The target is a transcriptional regulator from Streptomyces sioyaensis, or possibly one domain of it. Its binding site combines strands, neighboring loops and the face of a helix.

Target sequence: MTAYRVTARHAAKWWALEVPDLPGVFSQAKRLDKAEEAAREAIAVMLDVETEDVEVEIEPVLPSSRMHVG

Starting nanobody (VHH): EVQLVESGGGLVQPGGSLRLSCAASGSTSNIVIMAWYRQAPGKGRELVAGIFGGSELEYADSVKGRFTISRDNAKNTLYLQMNSLRPEDTAVYYCAFLQPDEDRDIARYYWGQGTLVTVSS

Structure prediction before any mutation:
Amino acid sequence: MTAYRVTARHAAKWWALEVPDLPGVFSQAKRLDKAEEAAREAIAVMLDVETEDVEVEIEPVLPSSRMHVG
Amino acid sequence: EVQLVESGGGLVQPGGSLRLSCAASGSTSNIVIMAWYRQAPGKGRELVAGIFGGSELEYADSVKGRFTISRDNAKNTLYLQMNSLRPEDTAVYYCAFLQPDEDRDIARYYWGQGTLVTVSS
Repeated sequence: MTAYRVTARHAAKWWALEVPDLPGVFSQAKRLDKAEEAAREAIAVMLDVETEDVEVEIEPVLPSSRMHVG
Repeated sequence: EVQLVESGGGLVQPGGSLRLSCAASGSTSNIVIMAWYRQAPGKGRELVAGIFGGSELEYADSVKGRFTISRDNAKNTLYLQMNSLRPEDTAVYYCAFLQPDEDRDIARYYWGQGTLVTVSS
């Protein structure tokens, strides 16, 4: 069982999800606590495996502009 | 709920062309991705071409310059024009829409049944 890293970037009303090790696999979730479910479903369908066989690690990407608070 | 139906696959000689169509019916709203994937025997599905955010095009390196993705908003149809076909393009081609599932706060892929493209002399 391989844990896939999933980057999550907030845009507008949704967290955009990408899987760096699986190019072409994308998803999105309205809330960050839904990102794991969304990513597991997308990966499972692309690999033709059961959702419970997919393990992910969600990595939120912080806006860089927030790091310059003066 | 969205239903997708692909058409346009077939047997073609190397160097030939095919145009795939994907007709979408049902509720389409806030579509995140409209894309073509393909699957060769014994392999996973691979992204061939996609339209992201309604306007941003992406192509797999293996098809750049040969394939063109497009859409017809009036007909709710996605196309893939495939030129200069090669034997390695042989696969089942799937149309996919990624759009919100309003009941679950996540996006969901919707898939067609696939259309077979065989490139062989």

The strands contribute target residues W14 and F26 to A29, the loops G24 and K30, and the helix K34, E37, A38, E41, A42, V45 and M46. Numbering runs sequentially along each chain, without an antibody scheme. All structures and outcomes here are computed, and none has been tested by experiment. Every edit is to the binder, and each variant is compared with the parent sequence, the best design up to that point.

## Variant 1: E58H, A107G

Q: E58 in CDR2 grazes target F26. A107 in CDR3 rests on target Q28 and shares a backbone hydrogen bond with it. What do E58H and A107G do?

A: The ranking is about level, so the parent sequence stays. H58 has no lasting contact, while binder D105 gains one with target K34. G107 loses the packing but keeps the hydrogen bond, suggesting that alanine's methyl group is dispensable.

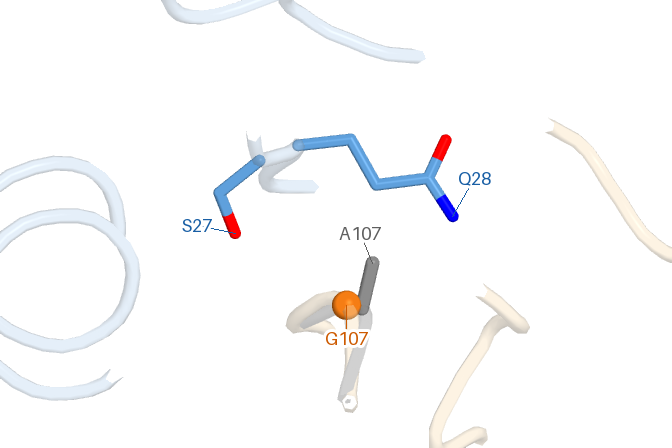
A107G beside target S27 and Q28, with the old side chain gray, the new one orange and target residues blue. Here and below, any dashes link polar atoms that lie close in one sampled model; the text goes by what most predictions agree on, which may be fewer bonds.

## Variant 2: Y109V

Q: Y109 in CDR3 lies against target F26, A42 and M46 and hydrogen-bonds to the F26 backbone. How does Y109V fare?

A: It ranks far lower and is dropped. No reliable binding arrangement is predicted. Valine is hydrophobic, but probably too short to span strand and helix, and its side chain cannot hydrogen-bond.

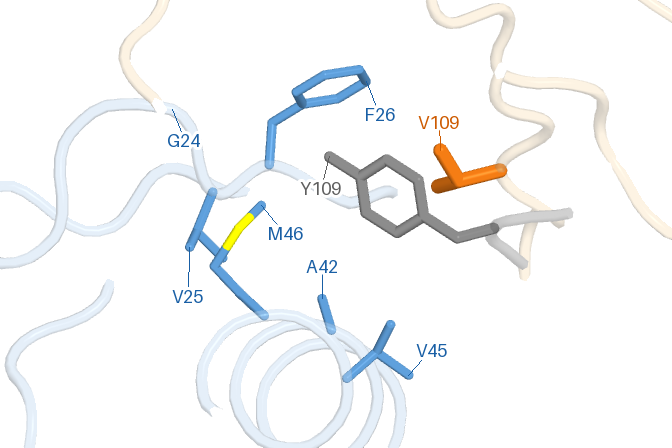
Y109V with target F26, A42 and M46.

## Variant 3: E58D, D105S, Y109L

Q: Binder D105 leans on target K30, their backbones hydrogen-bonded. What happens when D105S joins E58D, at the edge of target F26, and Y109L, between target F26, A42 and M46?

A: The calculation strongly disfavors this variant and cannot place it with confidence. Leucine lacks tyrosine's ring and hydroxyl, making Y109L the likeliest cause, though the other edits may contribute.

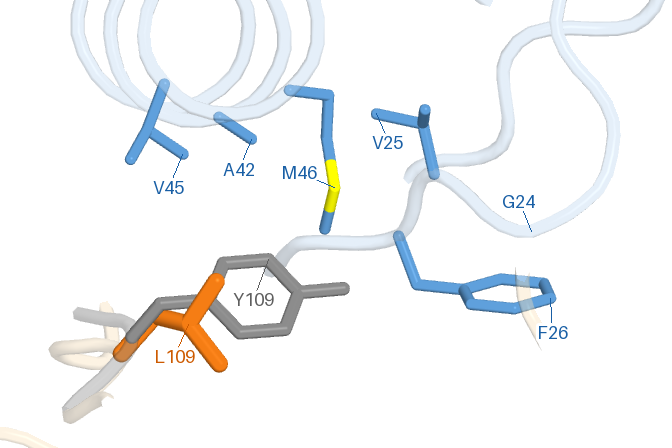
Y109L overlaid on the parent's pose, near target F26, A42 and M46.

## Variant 4: R104E, Y109N

Q: R104 in CDR3 forms salt bridges with target E37 and E41, and binder Y109 links the target's strand and helix. What follows from R104E with Y109N?

A: A much weaker binder is expected, and the parent sequence stands. The model finds no convincing complex. Glutamate would face like charges and asparagine would leave a hydrophobic patch poorly covered, so either edit could be responsible.

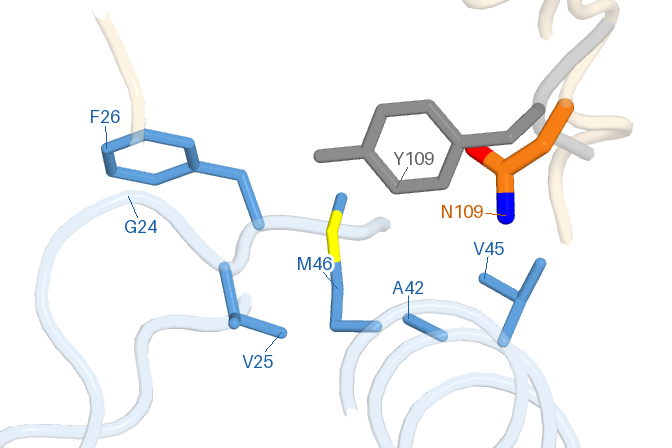
Y109N overlaid on the parent's pose, near target F26, A42 and M46.

## Variant 5: E58I, D105G

Q: Binder E58 only brushes target F26, while D105 meets target K30 through packing and a backbone hydrogen bond. How do E58I and D105G compare?

A: The modelled interface improves, and this becomes the parent sequence. I58 now sits against F26, a plausible gain from putting a hydrophobic group beside an aromatic ring. G105 keeps only the hydrogen bond, and binder E102 gains a salt bridge with K30. The credit cannot be divided between the edits.

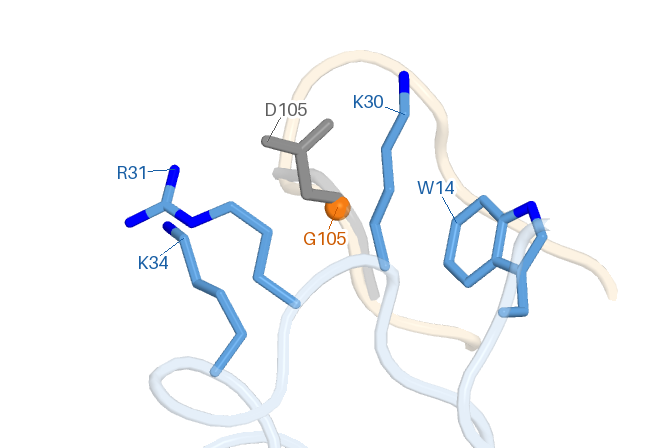
D105G with target W14, K30, R31 and K34.

## Variant 6: R104Y, G105Y, I106N

Q: Binder R104 pairs with target E37 and E41 and has a backbone hydrogen bond to target K34. G105 bonds to the target K30 backbone, and I106 lies on target K34, E37 and A38. What do R104Y, G105Y and I106N bring?

A: The variant is far inferior by the score and is set aside. Its placement is uncertain. Losing the positive charge, crowding the loop and making a hydrophobic contact polar are all possible causes.

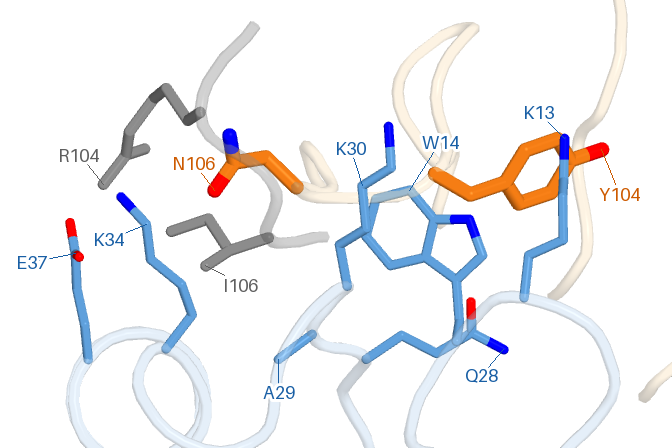
R104Y and I106N overlaid on the parent's pose, near target K30, K34 and E37.

## Variant 7: R108V

Q: R108 in CDR3 has no persistent contact with the target. What is the effect of R108V?

A: The calculation favors it, and it is carried forward. V108 just reaches target E41, and binder I106 loses its contact with target K34. These shifts do not explain the gain. Valine may help this stretch hold an extended shape.

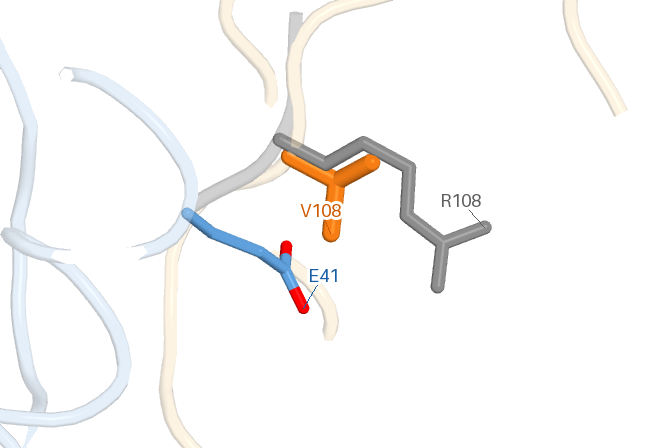
R108V beside target E41.

## Variant 8: F52N, P100R, D101N

Q: F52 in CDR2 contacts target F26. In CDR3, P100 rests on target W14 and D101 skims it. Where do F52N, P100R and D101N leave the design?

A: It ranks higher, and all three edits enter the parent sequence. R100 stays on W14 and adds a hydrogen bond to target Q28, while N101 still only skims W14. N52 has no stable contact, and binder R45 loses a backbone hydrogen bond with target M46. Arginine's long, polar-tipped side chain may outweigh these losses, but it is not tested alone.

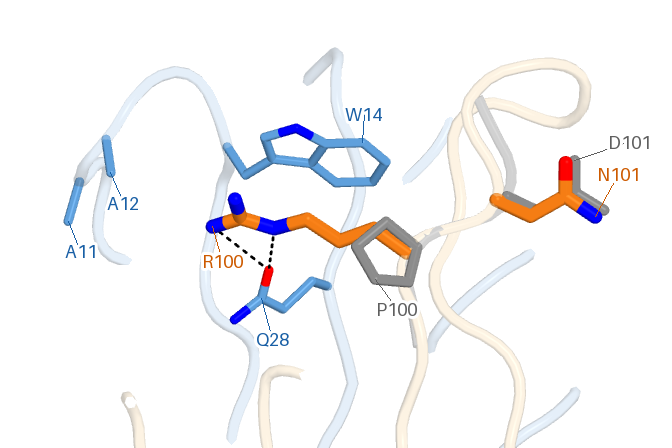
P100R and D101N with target A11, A12, W14 and Q28.

## Variant 9: I33L, M34K

Q: In CDR1, I33 sits against target F26, while M34 makes no regular target contact. What comes of I33L with M34K?

A: This variant is expected to be a stronger binder and becomes the parent sequence. L33 still contacts F26, and the binder's new K34 stays off the interface. Binder R45 regains its backbone bond with target M46, and R100 adds a hydrogen bond to the target A12 backbone. The benefit may be indirect, through a small shift in how the binder sits.

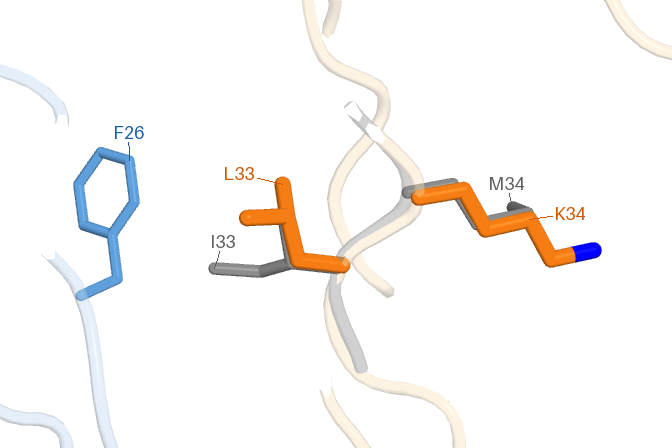
I33L and M34K with target F26.

## Variant 10: I106Q, Y109R

Q: Binder I106 covers target E37 and A38, and Y109 covers target F26, A42 and M46. How are I106Q and Y109R judged?

A: The pair ranks far below the parent sequence and is discarded. No dependable pose emerges. Both edits put strongly polar groups where nonpolar surfaces met, and arginine's length apparently cannot stand in for tyrosine's ring.

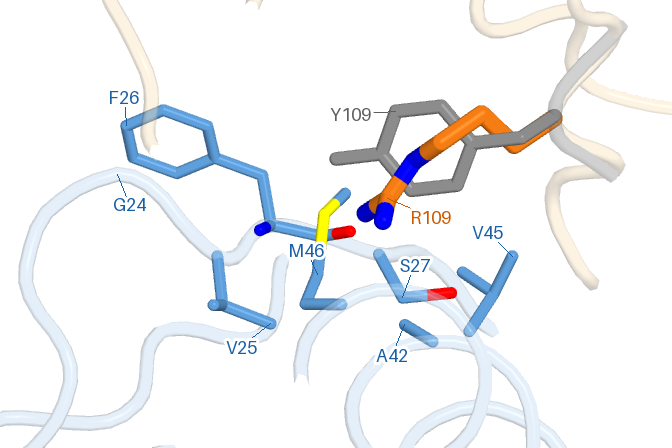
Y109R overlaid on the parent's pose, near target F26, A42 and M46.

## Variant 11: A107P

Q: Binder A107 touches target Q28 and pairs with its backbone. What does A107P do?

A: It is heavily disfavored by the calculation and is not kept. The complex can no longer be modelled confidently. Proline lacks a backbone NH and restricts the chain's shape, so it probably breaks the pairing that both alanine and glycine allow.

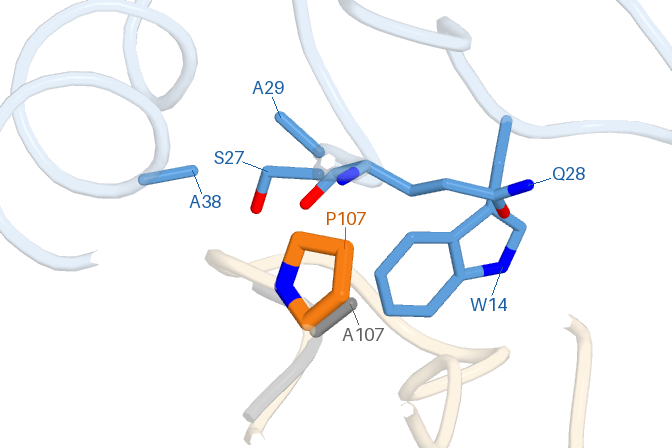
A107P overlaid on the parent's pose, near target S27, Q28 and A29.

## Variant 12: L98M, R100S, G105N

Q: L98 in CDR3 lies on target F26 and S27. Binder R100 reaches target A12, W14 and Q28, and G105 bonds to the target K30 backbone. What results from L98M, R100S and G105N?

A: The modelled interface deteriorates sharply, so the parent sequence remains. M98 keeps leucine's partners, and N105 keeps the backbone bond and adds packing on K30. S100 retains W14 and Q28 but loses A12, and binder Y109 loses target A42. A looser fit is possible, though these modest changes hardly explain so large a drop.

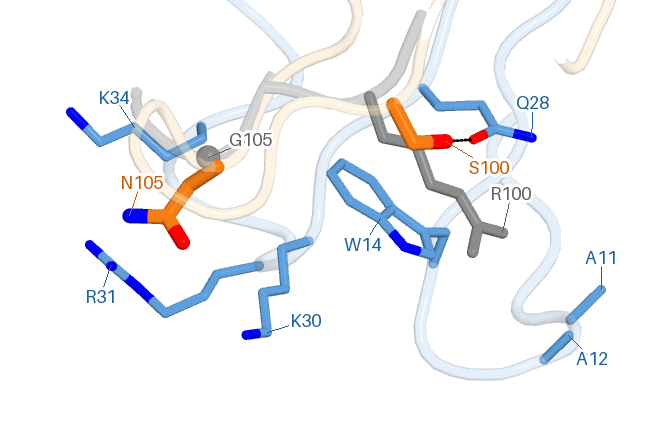
G105N and R100S with target A12, W14, Q28 and K30.

## Variant 13: I58N, A107S

Q: Binder I58 rests on target F26, and A107 on target Q28, with a backbone hydrogen bond. How do I58N and A107S perform?

A: The variant is inferior by the score and is left behind. S107 keeps alanine's contacts and adds hydrogen bonds to target S27 and the Q28 backbone. However, N58 only grazes F26, and binder R100 loses its bond to target A12. The added hydrogen bonds may not repay the lost hydrophobic contact.

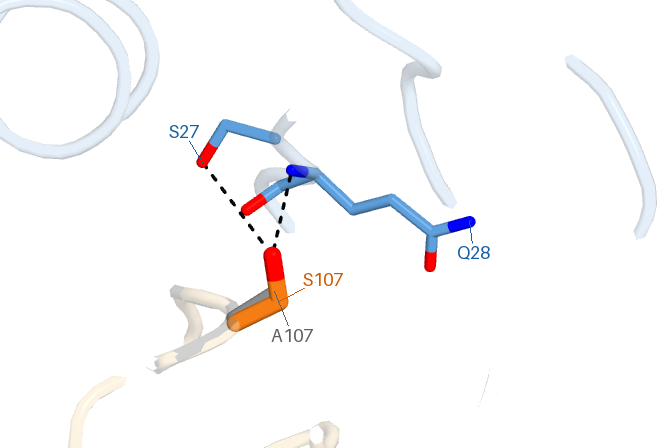
A107S with target S27 and Q28.

## Variant 14: G105I, I106V

Q: Binder G105 meets target K30 through the backbone, and I106 lies on target E37 and A38. What happens with G105I and I106V?

A: The prediction is for a much weaker binder, and neither edit is kept. I105 holds the backbone bond and adds contacts with target K30 and K34, while V106 reaches only A38. Binder R104 loses its salt bridges with target E37 and E41, and R100 its bond to target A12. Moving bulk along the loop may displace these arginines.

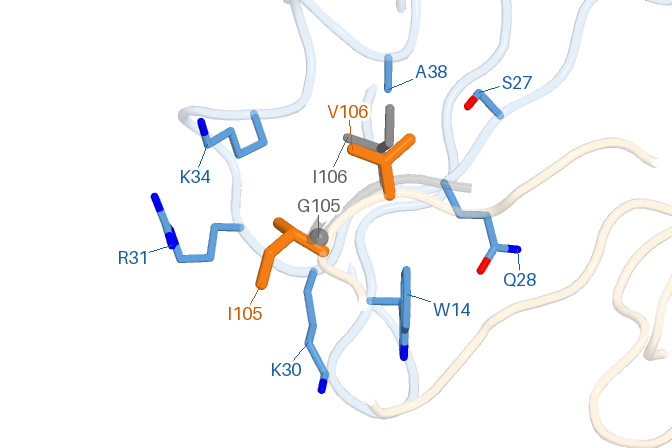
I106V and G105I with target K30, K34 and A38.

## Variant 15: L98I, I106L

Q: Binder L98 contacts target F26 and S27, and I106 contacts target E37 and A38. What does the exchange of L98I and I106L do?

A: It ranks much lower, leaving the parent sequence in place. The model offers no trustworthy pose. Size and hydrophobicity are essentially unchanged, so side-chain branching probably matters at one or both positions.

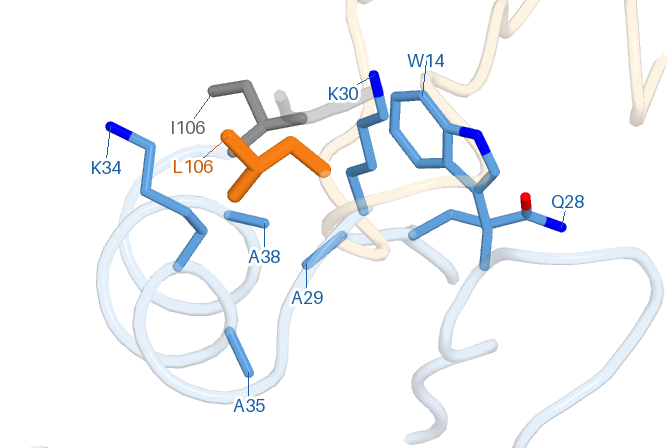
I106L overlaid on the parent's pose, near target K34, A35 and A38.

## Variant 16: V32Q, L98K, A107Q

Q: V32 in CDR1 and A107 in CDR3 both touch target Q28, with A107 also bonded to its backbone. Binder L98 lies on target F26 and S27. How do V32Q, L98K and A107Q fare?

A: The calculation disfavors them by a wide margin, and they are dropped. No binding mode is predicted with confidence. Longer, polar side chains may crowd the target's strand or bury a charge, but the individual effects are unknown.

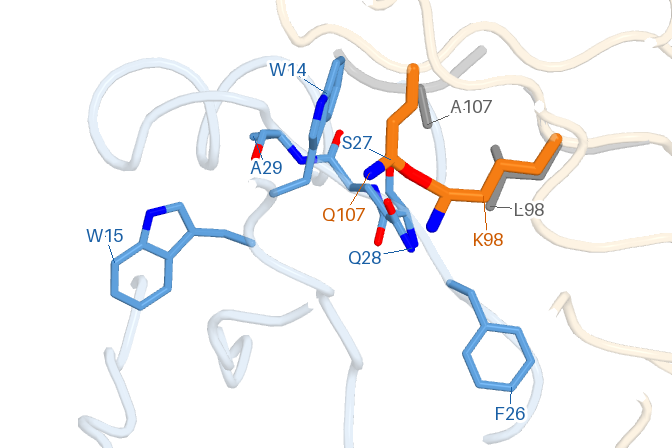
A107Q and L98K overlaid on the parent's pose, near target F26, S27 and Q28.

## What this target wants

The best design is variant 9, which carries I33L, M34K, F52N, E58I, P100R, D101N, D105G and R108V. It ranks far above the start, and its interface is predicted with confidence.

Final sequence: EVQLVESGGGLVQPGGSLRLSCAASGSTSNIVLKAWYRQAPGKGRELVAGINGGSELIYADSVKGRFTISRDNAKNTLYLQMNSLRPEDTAVYYCAFLQRNEDRGIAVYYWGQGTLVTVSS

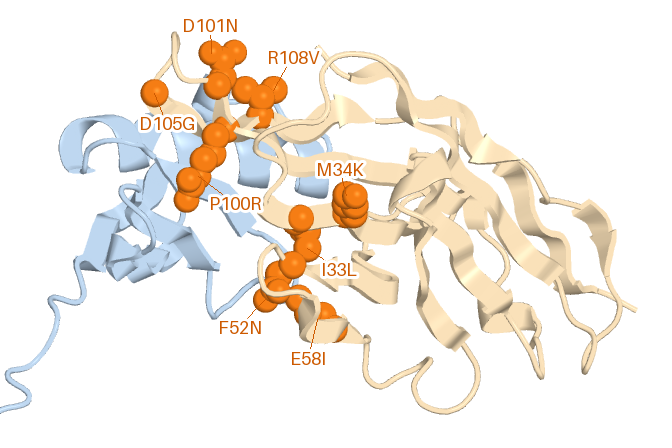
The whole final complex, with the target pale blue, the binder pale orange and side chains that differ from the start as orange spheres.

The predictions favor hydrophobic cover around target F26, supplied by binder L33, I58, L98 and especially Y109, which also reaches the helix and hydrogen-bonds to the F26 backbone. Framework residues Y37, R45, L47 and W111 extend the interface over target G24, V45 and M46.

Along CDR3, they favor small residues at 105 and 107 that pair with the backbone of target K30 and Q28, with isoleucine at 106 against the helix and valine at 108. Binder V32 also rests on Q28. Charged side chains complete the fit: R100 lies on target W14 and bonds to A12 and Q28, E102 pairs with target K30, and R104 with target E37 and E41.

The clearest edits to avoid are Y109V and A107P, each very costly alone, and every other replacement of Y109 also appears in a far lower-ranked variant. Evidence from combined edits argues more tentatively against changing L98, R104 or I106, adding bulk at 105, or returning to a polar residue at 58. Extra contacts at one position do not ensure a better prediction when others are lost nearby.